Mutating a minibinder against an anti-anti-sigma regulatory factor

The target was the anti-anti-sigma regulatory factor (antagonist of anti-sigma factor) from Gammaproteobacteria.

Target sequence: MNPGKILVAQSQGIYIVKFLGDVRLNLCSTLDQYTDQMFADEFFKTVIIDLTETDCIDSTCLGQLAKISILYKEKYGQLPTIVSTRDDVNRILTSMGFDQVFYIVNELVSKVEYLEELPEQTVSEEQMKKQVLQAHKLLMDMNENNRDAFQDLVKSLEEN

Starting binder sequence: MRRLSPSLKRAVRRFAFRLARRLFRRVKDRVDDDEVIKEAIKEAREEAKEFAEEKSGEVSLSYIFLVVLTIFYDEIFDLRLFRRRR

The two are predicted to dock like this:
Amino acid sequence: MNPGKILVAQSQGIYIVKFLGDVRLNLCSTLDQYTDQMFADEFFKTVIIDLTETDCIDSTCLGQLAKISILYKEKYGQLPTIVSTRDDVNRILTSMGFDQVFYIVNELVSKVEYLEELPEQTVSEEQMKKQVLQAHKLLMDMNENNRDAFQDLVKSLEEN
Amino acid sequence: MRRLSPSLKRAVRRFAFRLARRLFRRVKDRVDDDEVIKEAIKEAREEAKEFAEEKSGEVSLSYIFLVVLTIFYDEIFDLRLFRRRR
């Protein structure tokens, strides 16, 4: 599996966040910091999450995407967009209920030519644990199936 | 607060992936049995402890355990989804 990368572009308040390869919890802090920067931009209009070259995405990173949806809905009363063309990724998204918190489309983003890689953030082990816990609590709040799926994980991590 | 080298991060991920998949294969036919899952988690913690000791404390048990459990529960979630589609 290729290590995951996050590529970004923005123009006139339109943000593209593209995930490459095997996207796992080590990228969660990088994504979270960019999320904060994006929503702090006074010209922010929308965000498009591009998963078309994602090989695998874990529940921690999906929880961070749920945070983006929550923030966008709080600000604009609307759902942000995911572009996803792979059946295996689409199955994961649907299974966790992401079709109810994002507009999921299957078109390639043909307008974006210049993406820059976000450098990976280094965080403490304690901060990483807090981010993993937050991500899964957000997934649990989305629906009862997710709550059943992740409550034991959260309990195990909080006890240790 | 410690920062982990890229090579150590990769070593932890490799170890955690192998362990989580091994534990998942053992429990996959009994994932609704709380005692089977508890036993798997106990083994995950013990194996993570041994790995941490082999790395001379350069990575904590808590971090390794975190990585193992997130992979393990993602596998269980995918299995439960597969069964519901049937």

Nothing here was measured: every structure and every effect on binding is a computed prediction.

1. Predicted affinity for the V67T mutant went down against the starting binder, which remained the working design. The mutation replaced a methyl group with a hydroxyl in the binder's third helix. Neither version could be placed reliably on the target, so no contact explained the loss.

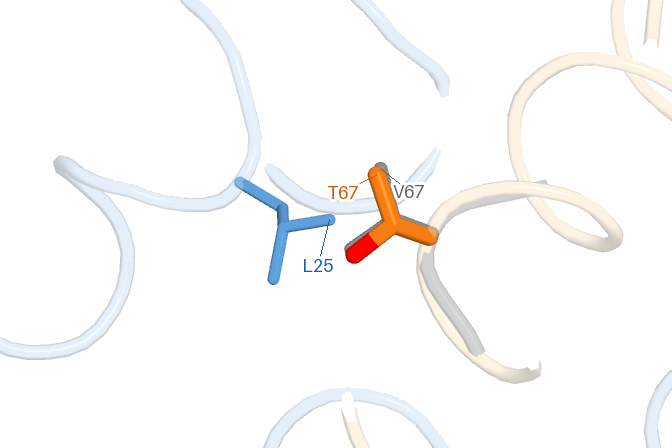
V67T near target L25, with the old side chain in gray, the new one in orange and the target in blue. Throughout, dashed lines are the polar contacts of just the one model drawn; the text goes by what most predictions agree on, which may be fewer bonds.

2. For Y73W, predicted binding held about steady, and the mutation was not kept. Whereas the tyrosine's partners were uncertain, the larger tryptophan reached from helix 3 to lie against target F150, D152 and L153 and hydrogen-bond to the backbone of A149. Plausible contacts alone did not make a better design.

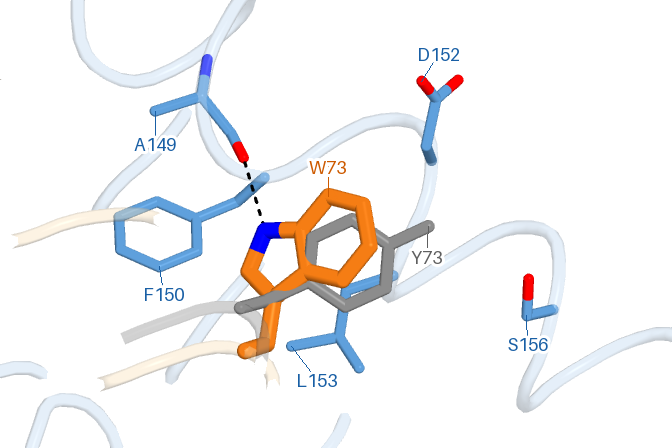
Y73W with target A149, F150, D152, L153 and S156.

3. The L69W mutant was predicted to bind more loosely than the working design and was dropped. It put a bulky ring system on helix 3, but with no dependable binding mode before or after, the cause remained open.

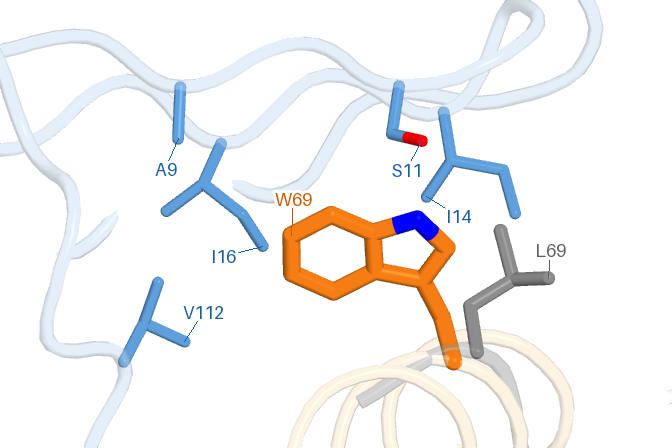
L69W near target A9, S11, I14, I16 and V112, with the earlier binder superimposed on the mutant's pose.

4. Given D74R, modelled binding dropped. This helix 3 position went from a short, negative side chain to a long, positive one. Neither complex was certain enough to show what the charge faced, and the aspartate stayed.

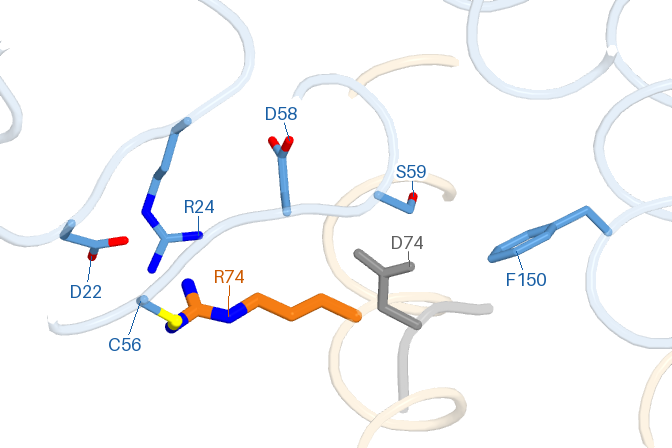
D74R among target D22, R24, C56, D58, S59 and F150.

5. In terms of predicted binding, R3E was neither a gain nor a loss relative to the working design. Reversing this charge in the binder's N-terminal loop left its placement on the target unresolved, and the mutation was set aside.

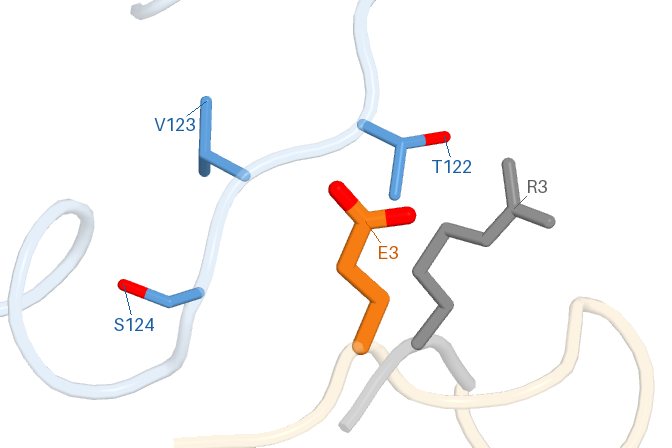
R3E beside target T122, V123 and S124.

6. Predicted affinity for the R2K+F65A+D74E mutant went down, and it was discarded. It exchanged one basic residue for another in the N-terminal loop, while removing an aromatic ring and lengthening an acidic side chain in helix 3. Without trustworthy contacts, the loss could not be assigned to any one change.

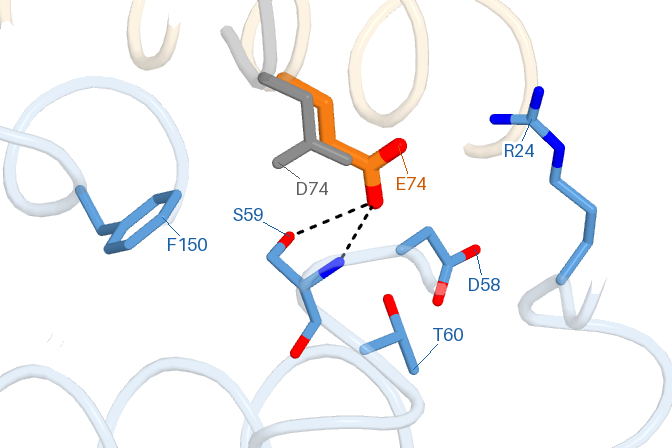
D74E with target R24, D58, S59, T60 and F150.

7. For M1V+L4H+D74E, computed binding was roughly unchanged, so the working design stood. D74E came this time with two N-terminal loop mutations, again without a reliable binding mode. The contrast with mutant 6 hinted that R2K or F65A had done the harm there, although the new loop residues might instead have masked a cost of D74E.

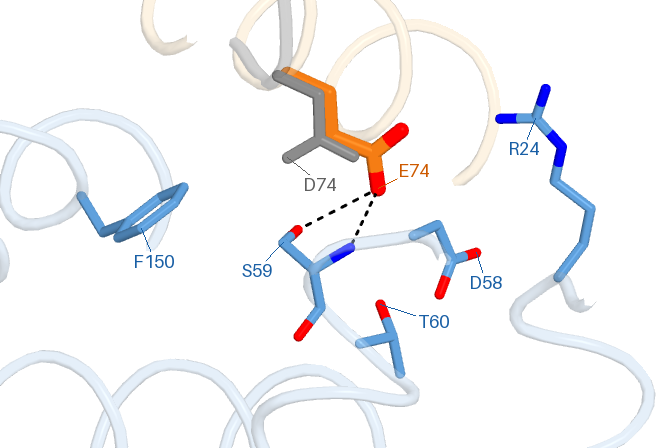
D74E in this mutant, alongside target R24, D58, S59, T60 and F150.

8. The R45N+S60H+L66R mutant was expected to be a looser binder than the working design and was rejected. The mutations lay in helix 2, the following loop and helix 3, respectively. Replacing leucine with a charged residue can spoil a hydrophobic surface, but the structures were too uncertain to single out that change.

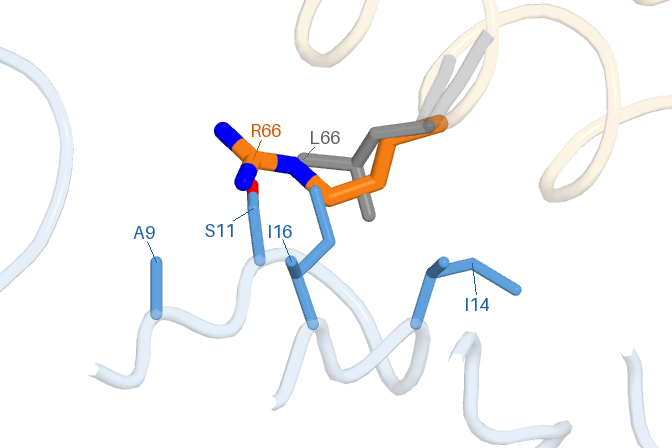
L66R near target A9, S11, I14 and I16, with the earlier binder superimposed on the mutant's pose.

9. Given Y63F, predicted binding rose, and this mutant became the working design. The previously ill-defined complex now took a definite arrangement, with binder F63 on helix 3 resting against target E125 and M128. Only a hydroxyl had been removed, suggesting that a purely nonpolar ring better suited the methionine and the carbon portion of the glutamate.

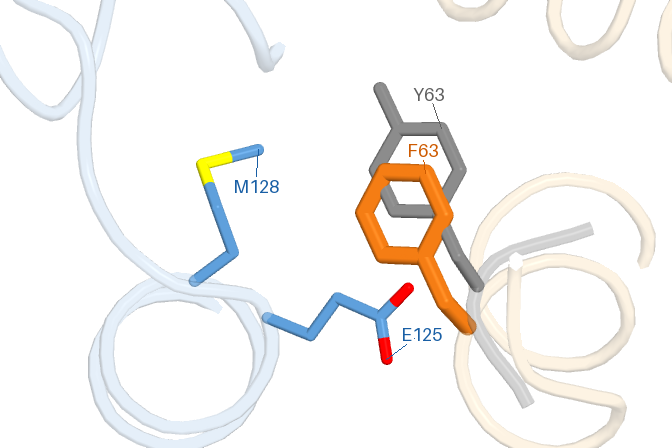
Y63F with target E125 and M128.

10. In terms of predicted binding, R3K+K9R+Y73N was a large step backward and was abandoned. In the working design, binder R3 touched target T122, K9 on helix 1 formed a salt bridge with target E120, and Y73 lay against target D152 and L153. The mutant could no longer be positioned with confidence. Losing the ring at 73 was the most drastic chemical change and a plausible cause, but it was not tested alone.

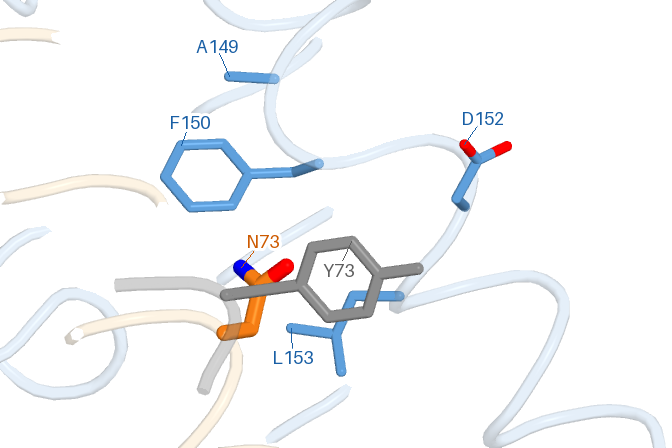
Y73N with target A149, F150, D152 and L153.

11. Predicted affinity for the T70V mutant stayed about the same, and threonine was retained. Both similarly shaped side chains met target L153 from helix 3, so the hydroxyl seemed to matter little. Elsewhere, binder L81 picked up a contact with target R91, while binder F77 lost one with target S95.

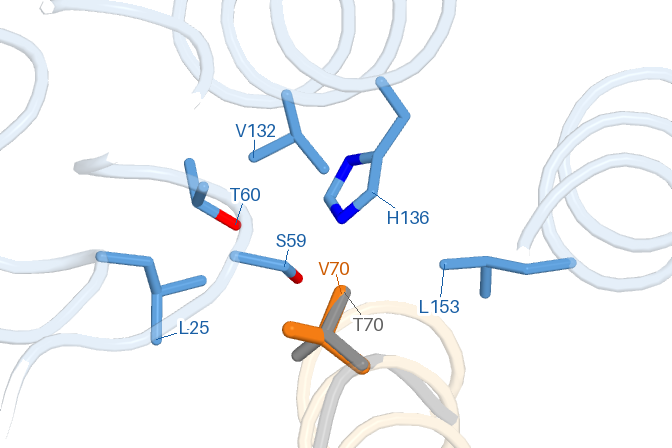
T70V among target L25, S59, T60, V132, H136 and L153.

12. For K9M, predicted binding was much higher, and the mutation joined the working design. The lysine's salt bridge to target E120 gave way to methionine packing against target N26, and binder R13 also gained contact with N26. An exposed salt bridge often contributes little because water already stabilizes both charges, so snug packing by an uncharged side chain may have been worth more here.

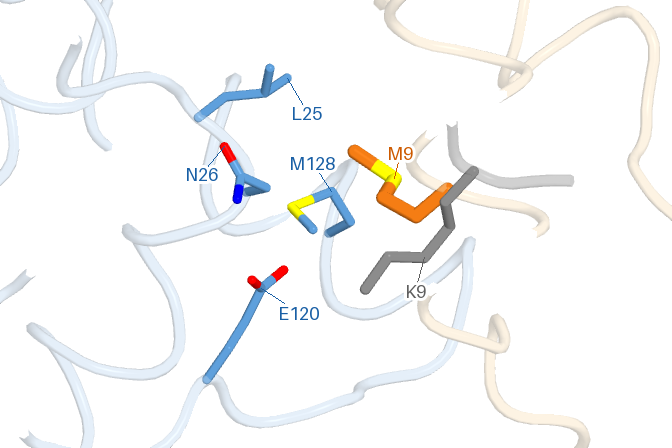
K9M with target L25, N26, E120 and M128.

13. The R13Q mutant was predicted to bind more tightly than the working design and replaced it. On helix 1, the arginine had touched and hydrogen-bonded to target N26, but it also pressed its positive charge against target R24. Glutamine preserved the N26 interactions and contacted target L25 instead of R24. The gain probably came from removing repulsion while keeping a polar group.

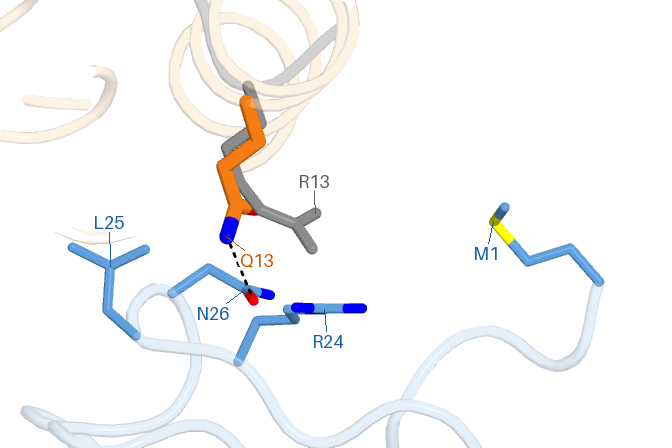
R13Q with target M1, R24, L25 and N26.

14. Given R3Q, modelled binding stayed level, and the working design was unchanged. The loop side chain shifted from target T122 to S124, and binder P6 gained contact with target Q121. Together with R3E, this suggested that position 3 did not need a positive charge.

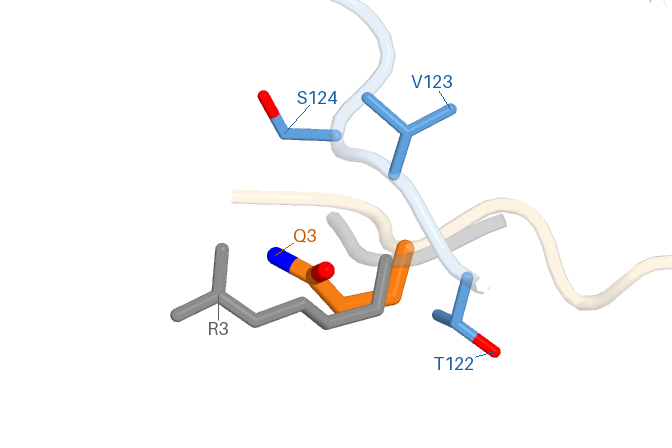
R3Q beside target T122, V123 and S124.

15. In terms of predicted binding, S5T+V67N+L81E improved on the working design, and all three mutations were carried forward. Loop position 5 lost its faint contact with target T122, while asparagine at 67 lay against target L25 as valine had. Late in helix 3, glutamate at 81 gave up the leucine's contact with target I92, kept S95 and added a hydrogen bond to N145. Binder Q13 also lost touch with target L25. The new hydrogen bond offered a possible explanation, but no mutant isolated it.

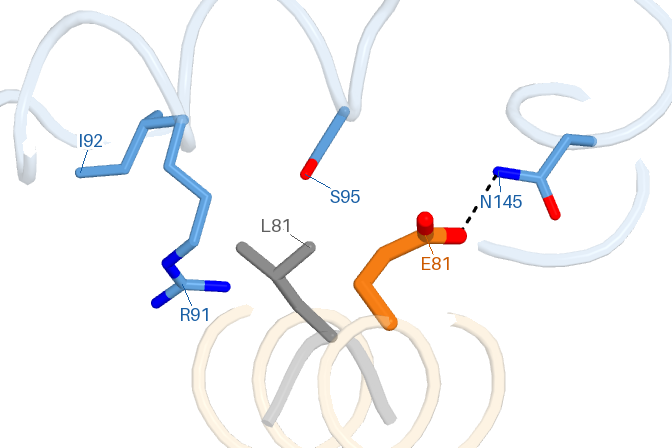
L81E with target R91, I92, S95 and N145.

16. Predicted affinity for the M9R+F63Y+Y73F mutant went down, and it was not adopted. Arginine at 9 traded packing against target N26 for a salt bridge with E120. The rings at 63 and 73 kept their partners. Binder F65 gained contact with target S156, but binder L4 lost its backbone hydrogen bond to target V123. Restoring a charge at 9 and a hydroxyl at 63 ran counter to two earlier gains, which might account for the loss, though the three effects could not be separated.

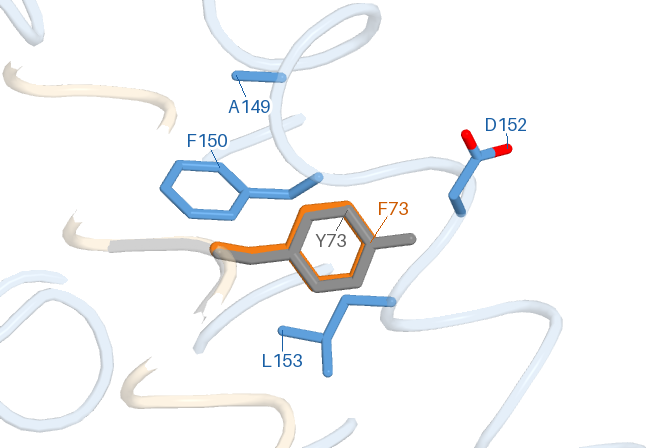
Y73F with target A149, F150, D152 and L153.

17. For E58D, computed binding was about steady, and glutamate stayed. In the loop before helix 3, either acidic residue only grazed target E125, which probably explained why length mattered little. A hydrogen bond between binder R84 and target N145 disappeared without an evident net cost.

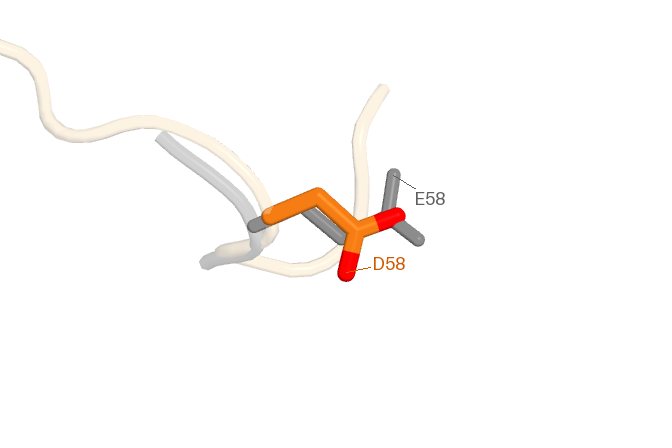
E58D on the binder, with no target residue near enough to be drawn.

18. The R3Q+L4V+L69A mutant was predicted to bind more tightly and became the working design. Binder Q3 lost the arginine's hydrogen bond to the target T122 backbone but touched both T122 and S124. Like leucine, V4 formed a backbone hydrogen bond with target V123 and lay against E125, while binder R2 gained packing and a backbone hydrogen bond with target E125, and binder P6 reached target E120. In helix 3, position 69 still skimmed target L153 and L157 but no longer S156, and binder T70 lost contact with L153. R3Q alone had been neutral in an earlier design, so the gain may have come from the other mutations or the combination, perhaps through longer backbone pairing.

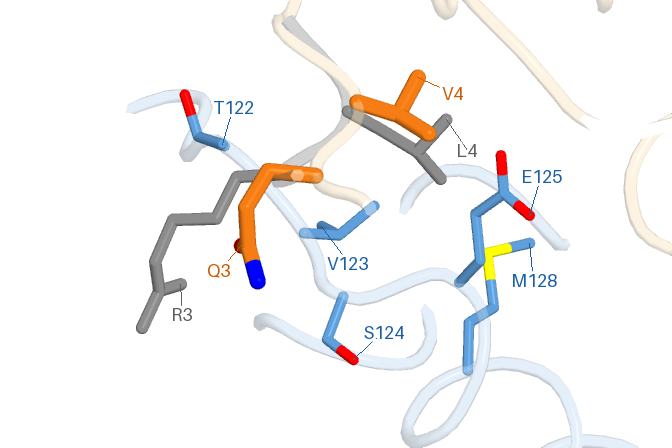
L4V and R3Q along target T122, V123, S124, E125 and M128.

The best design overall was mutant 18, which carried R3Q+L4V+S5T+K9M+R13Q+Y63F+V67N+L69A+L81E. It was predicted to bind far better than the starting binder, through a confidently modelled interface.

Final binder sequence: MRQVTPSLMRAVQRFAFRLARRLFRRVKDRVDDDEVIKEAIKEAREEAKEFAEEKSGEVSLSFIFLNVATIFYDEIFDLREFRRRR

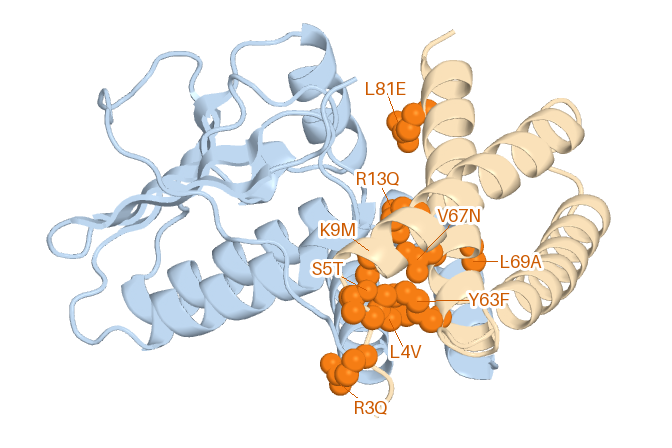
The whole final complex, with the target in pale blue, the binder in pale orange and the side chains that differ from the start as orange spheres.

Against this target, the predictions favored a largely nonpolar face on binder helix 3. Phenylalanine was preferred to tyrosine at 63, against target E125 and M128. Binder F65 and L66 met the patch around target L157, Y73 covered target D152 and L153, and F77 met target S95, M96, A149 and F150. Position 73 tolerated tryptophan, while 65, 66 and 77 were never tested individually. Polar residues fitted toward the helix end, where binder E81 and R84 hydrogen-bonded to target N145.

On helix 1, the predictions favored uncharged side chains facing target N26: methionine at 9 and glutamine at 13. The binder's N-terminal loop paired its backbone at positions 2 and 4 with target E125 and V123, and accepted varied side chains at 3.

The predictions argued against positive charge at binder position 9, even when it made a salt bridge, and against arginine at 13 beside target R24. Less certainly, because contacts could not explain the results, they disfavored threonine at 67, tryptophan at 69, arginine at 74, and combinations that stripped the large hydrophobic side chain from 65, 66 or 73.